Student: The target is the TonB-dependent receptor plug domain-containing protein from Portibacter lacus.

Target sequence: MNPEPSVDLVGHLRKFSGVRINGQGRSAQVFIRSQNKGESKVAFFVDGKQMYSFADTYVLVSGTKLEYIEVLKDPGDVAFYGVRGSEGVINIKTR

Starting nanobody: EVQLVESGGGVVQPGGSLRLSCVASRIILSEYLTAWYRQTPGNQRDWLATILDDGSTSYADSVKGRFTVSRDNAKNTVYLQMNSLRPEDTALYYCRDGLYHYWGQGTLVTVSS

Tutor: Every structure and outcome here is predicted by computation rather than measured.

Student: Numbering sequentially along each chain, the first round changes the binder's Arg96 to Val. This CDR3 arginine rests against target Phe80. What happens?

Tutor: The design ranks lower. Valine still touches Phe80, so the contacts don't explain the drop.

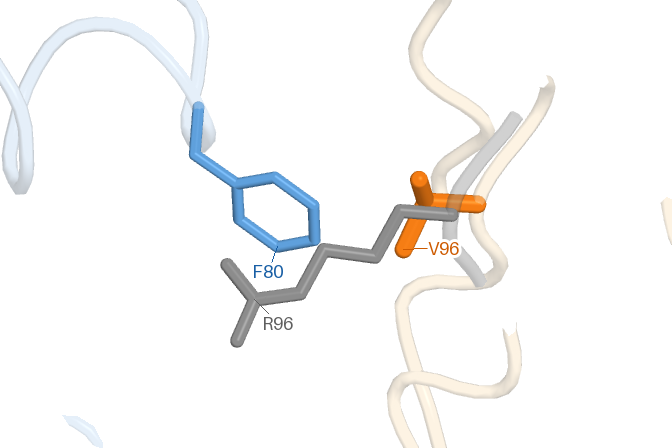
Arg96 to Val beside target Phe80, with the old side chain gray, the new one orange and the target blue. Here and below, any dashes link polar atoms that lie close in one sampled model; only those that persist from model to model count as bonds in the text.

Student: What about Gly98 to Trp in CDR3? The glycine just grazes target Gly48 and Phe80.

Tutor: That is predicted to be very damaging, and no reliable complex emerges. There is probably too little room for tryptophan's rings.

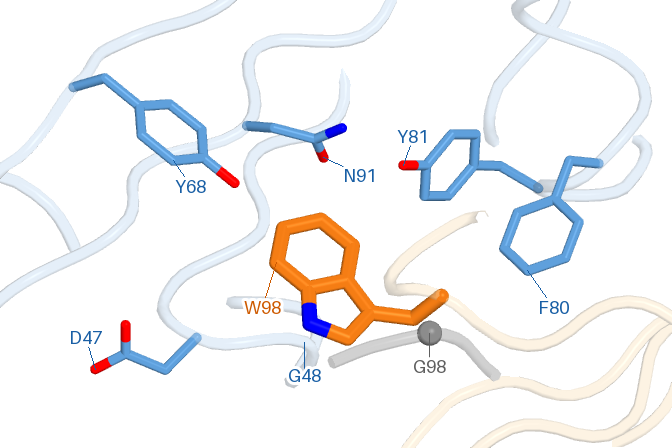
Gly98 to Trp among target residues including Gly48, Phe80 and Tyr81.

Student: In CDR2, Asp53 brushes target Lys49 and Gln50. How does Asp53 to Val fare?

Tutor: It ranks about level, so the starting design stays. Valine has no lasting contact, while binder Tyr32 loses target Asp47 and binder Leu52 loses target Phe45. Those contacts seem dispensable here.

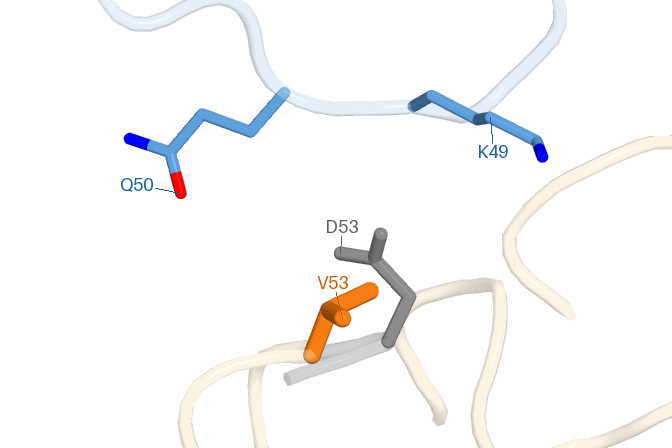
Asp53 to Val near target Lys49 and Gln50.

Student: And Ser58 to Pro, where the CDR2 serine lies against target Gly82?

Tutor: Affinity is expected to fall sharply. The binder cannot be placed with confidence, perhaps because proline distorts the backbone beside its Tyr59, which hydrogen-bonds to target Arg84.

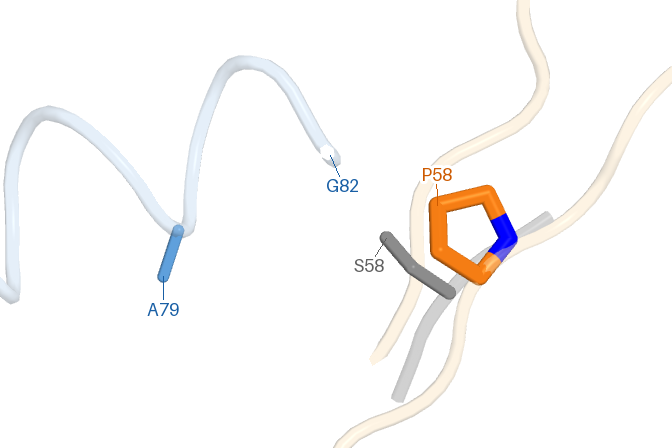
Ser58 to Pro with target Ala79 and Gly82.

Student: Ala35 in CDR1 touches target Phe80. What does Ala35 to Pro do?

Tutor: It ranks far lower. Proline still meets Phe80, and binder Leu33 gains a backbone hydrogen bond with target Gly48. However, binder Tyr37 loses Phe80, binder Trp47 loses its hydrogen bond to target Ala79, and binder Thr50 leaves target Gly82. Proline likely reshapes the pocket around Phe80.

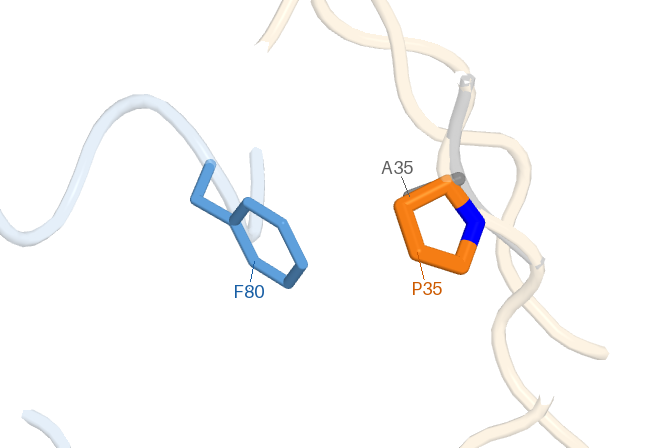
Ala35 to Pro at target Phe80, with the old binder laid onto the new pose.

Student: How about Asp54 to Asn? This CDR2 aspartate hardly reaches target Gln50.

Tutor: That ranks higher and becomes the best design so far. Asparagine makes no steady contact itself, but binder Asp53 settles against target Lys49, and binder Leu33 forms a backbone hydrogen bond with target Gly48. Removing one of two adjacent negative charges may let the loop sit better.

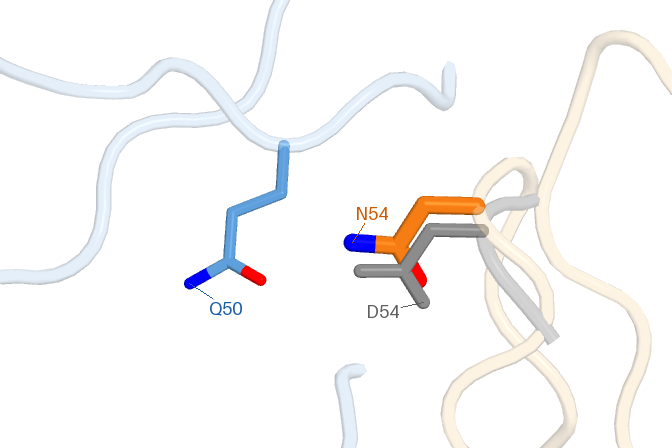
Asp54 to Asn near target Gln50.

Student: Keeping Asn54, what follows from Tyr100 to Arg? The CDR3 tyrosine leans on target Lys93.

Tutor: A large loss of affinity is predicted, with no dependable bound structure. A ring can lie along lysine's hydrocarbon stem, whereas arginine probably brings repulsion between positive charges.

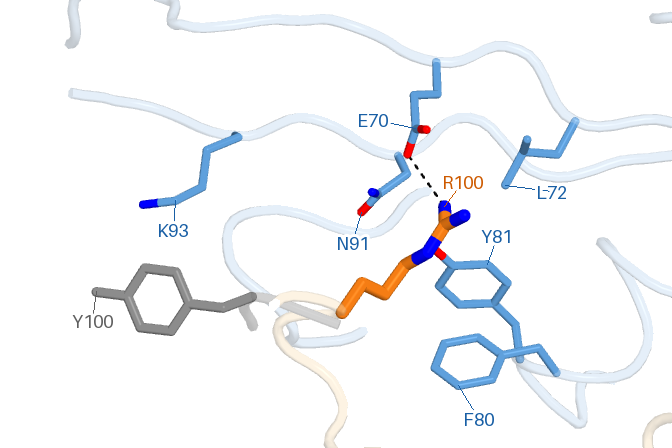
Tyr100 to Arg with target residues including Glu70, Asn91 and Lys93.

Student: Leu52 in CDR2 sits against target Phe45. What about Leu52 to His?

Tutor: It ranks far lower. Histidine hydrogen-bonds to target Gln50 and the backbone of target Tyr81, but gives up Phe45. Binder Thr50 also loses its hold on target Ala79 and Gly82. The new polar bonds apparently cannot repay these losses.

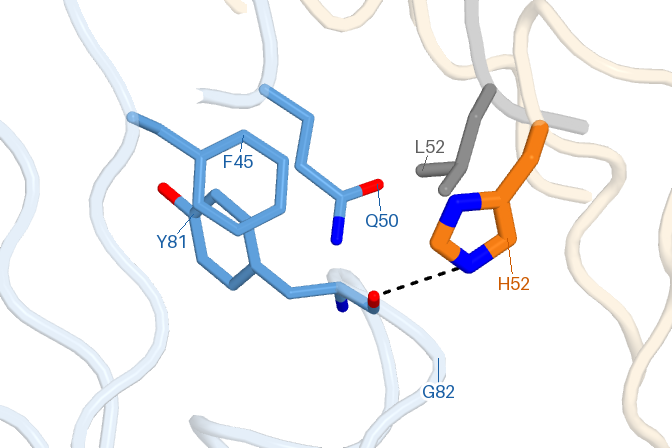
Leu52 to His among target Phe45, Gln50, Tyr81 and Gly82.

Student: The next round combines Leu33 to Phe with Leu52 to His. Both leucines touch target Phe45, and Leu33 in CDR1 also contacts target Gly48, Phe80 and Tyr81.

Tutor: Together they are expected to enhance affinity, and both join the best design so far. Phe33 keeps leucine's contacts and adds packing against Gly48. His52 now touches target Phe45 and Gly82 while bonding to Tyr81's backbone, and binder His101 gains a hydrogen bond to Tyr81. Only Phe33 differs from the previous round, so it rescues the histidine design, perhaps by filling out the aromatic cluster. Its effect alongside Leu52 is unknown.

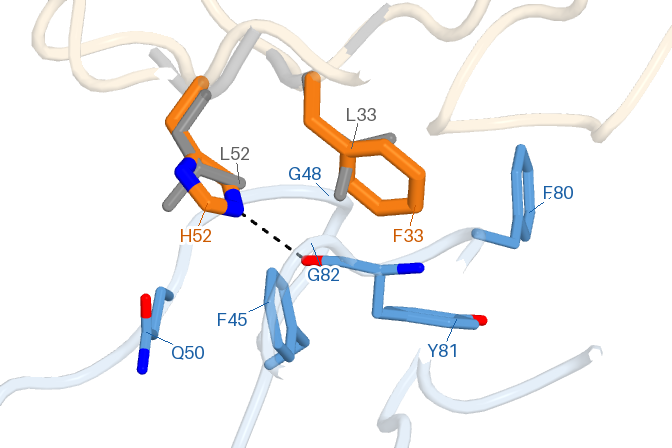
Leu33 to Phe and Leu52 to His, with target residues including Phe45, Phe80 and Tyr81.

Student: With His52 contacting target Phe45, Tyr81 and Gly82, what does His52 to Thr give?

Tutor: A much lower rank, and no convincing placement. Threonine is probably too short to span those residues.

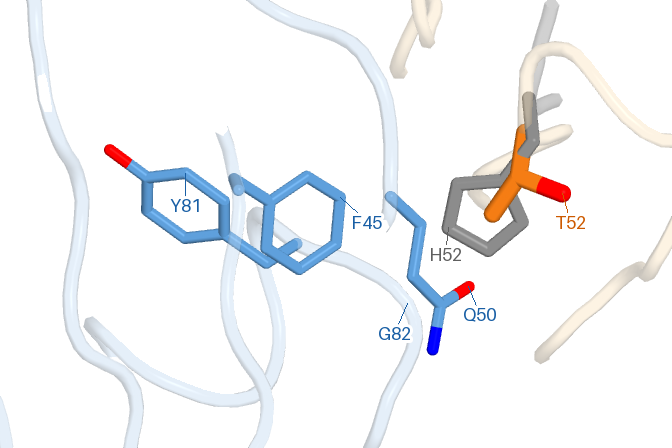
His52 to Thr with target Phe45, Gln50, Tyr81 and Gly82.

Student: And Phe33 to Thr, replacing the ring among target Phe45, Gly48, Phe80 and Tyr81?

Tutor: The substitution is predicted to be severely damaging. The binding arrangement becomes uncertain, likely because a small polar side chain leaves a gap in the hydrophobic center.

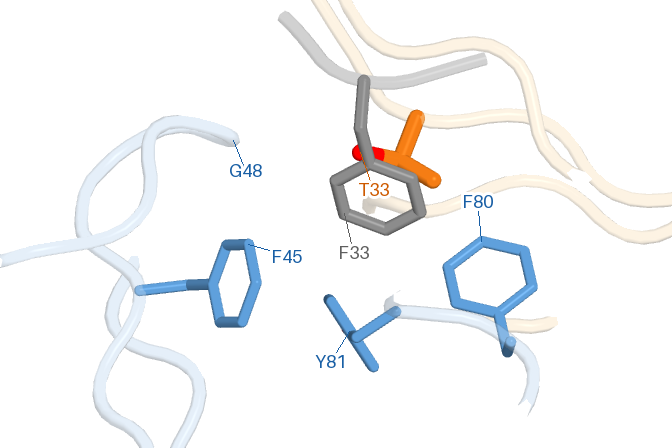
Phe33 to Thr amid target Phe45, Gly48, Phe80 and Tyr81.

Student: What about Asp53 to Met with Tyr59 to Thr, both in CDR2? Asp53 skims target Lys49 and Gln50, and Tyr59's backbone bonds to target Arg84.

Tutor: The pair ranks far lower. Methionine lies against Lys49 and threonine keeps the backbone bond. Yet binder Glu31 and Phe33 lose their backbone hydrogen bonds to target Lys49 and Gly48, respectively, and binder Trp47 leaves Arg84. The interface seems to loosen, but neither substitution can be blamed alone.

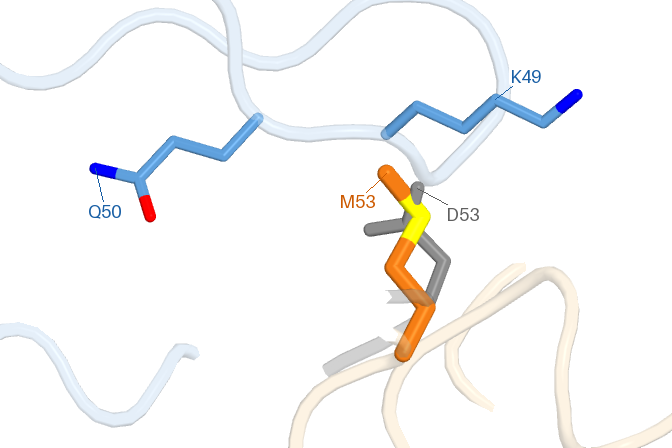
Asp53 to Met beside target Lys49 and Gln50.

Student: What if that same lightly touching aspartate changes alone, Asp53 to Gly?

Tutor: That is expected to reduce affinity. Glycine makes no stable contact, and binder Glu31 loses its backbone bond to target Lys49. Extra loop flexibility may be the cost, since valine is tolerated here in the starting design without steady contact.

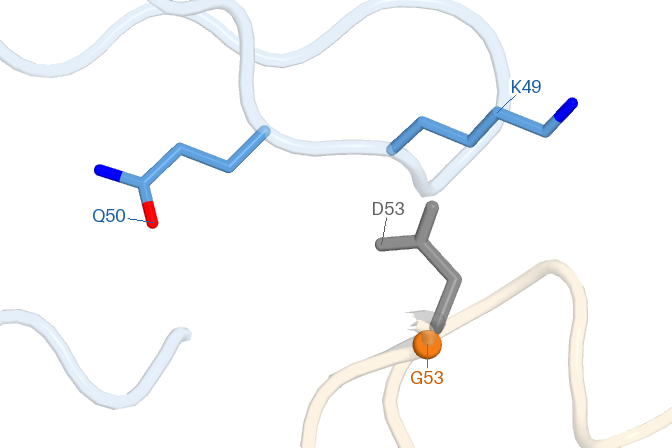
Asp53 to Gly near target Lys49 and Gln50.

Student: In CDR1, Tyr32 rests on target Asp47 and Gly48. How does Tyr32 to Ile fare?

Tutor: It is predicted to be advantageous, giving a new best design so far. Isoleucine touches only Gly48, so its contacts don't explain the gain. Its branched side chain might favor a helpful backbone shape beside binder Phe33.

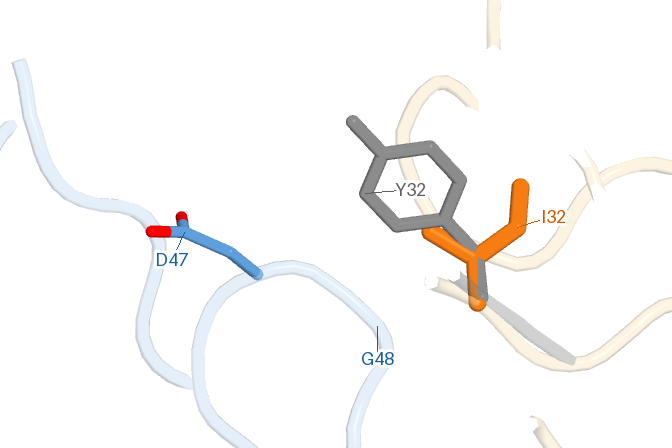
Tyr32 to Ile with target Asp47 and Gly48.

Student: With Ile32 kept, what about Arg96 to Tyr, where arginine meets target Phe80?

Tutor: It ranks far lower, yielding no trustworthy complex. Since valine also falls short, this position may need arginine's flexible reach or its charge.

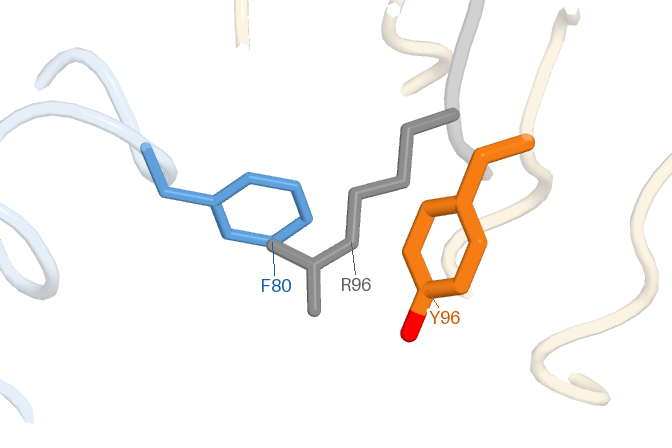
Arg96 to Tyr beside target Phe80.

Student: Binder Asp53 now lies against target Lys49 and forms a salt bridge with it. What does Asp53 to Ser do?

Tutor: It is predicted to be tolerated, without gain, so aspartate stays. Serine only grazes Lys49, and binder Glu31 loses its bond to that lysine. Neither that bond nor the salt bridge appears essential.

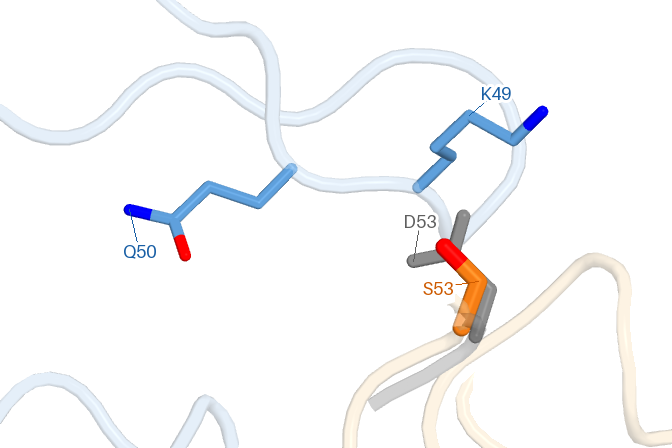
Asp53 to Ser near target Lys49 and Gln50.

Student: And Asp53 to Glu, starting from the same salt bridge?

Tutor: The ranking hardly moves, and aspartate again stays. Glutamate touches target Lys49 and hydrogen-bonds to the backbone of target Gln50, while the salt bridge and binder Glu31's bond disappear. This position seems to accept several arrangements.

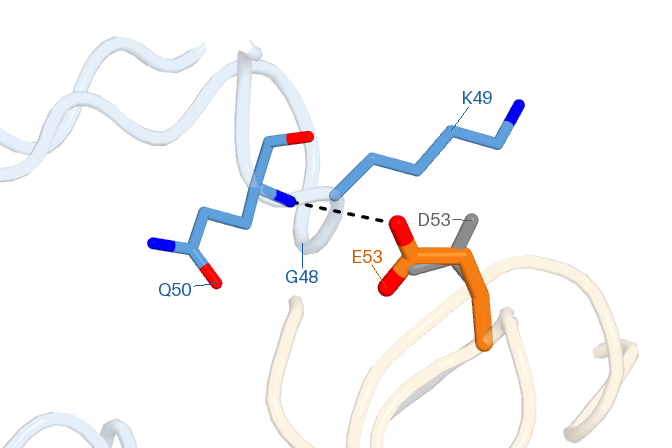
Asp53 to Glu with target Gly48, Lys49 and Gln50.

Student: Which design is best overall?

Tutor: The one carrying Tyr32 to Ile, Leu33 to Phe, Leu52 to His and Asp54 to Asn. It ranks far higher than the start, with a confidently predicted interface.

Final sequence: EVQLVESGGGVVQPGGSLRLSCVASRIILSEIFTAWYRQTPGNQRDWLATIHDNGSTSYADSVKGRFTVSRDNAKNTVYLQMNSLRPEDTALYYCRDGLYHYWGQGTLVTVSS

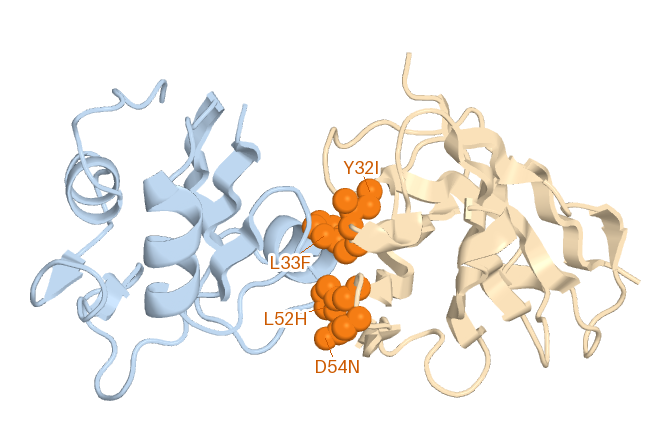
The whole final complex, target pale blue and binder pale orange, with side chains that differ from the start as orange spheres.

Student: So what does this target want from a binder?

Tutor: The predictions favor close packing around the target's aromatic Phe45, Phe80 and Tyr81. Binder Phe33 reaches all three, while binder Ala35, Tyr37, Arg96 and His101 surround Phe80. Histidine at binder position 52 is favored when paired with Phe33. Hydrogen bonds from binder Phe33, Trp47, Thr50 and His52 hold the target's backbone. Further out, binder Asp61 pairs with target Arg84, and binder Tyr100 lies on target Lys93.

On the binder, the predictions also favor isoleucine at 32 and neutral asparagine at 54, while 53 accepts aspartate, serine, glutamate or, in the starting design, valine. They disfavor proline at 35 or 58, threonine at 33 or 52, glycine at 53, valine or tyrosine at 96, bulky tryptophan at 98 and positively charged arginine at 100.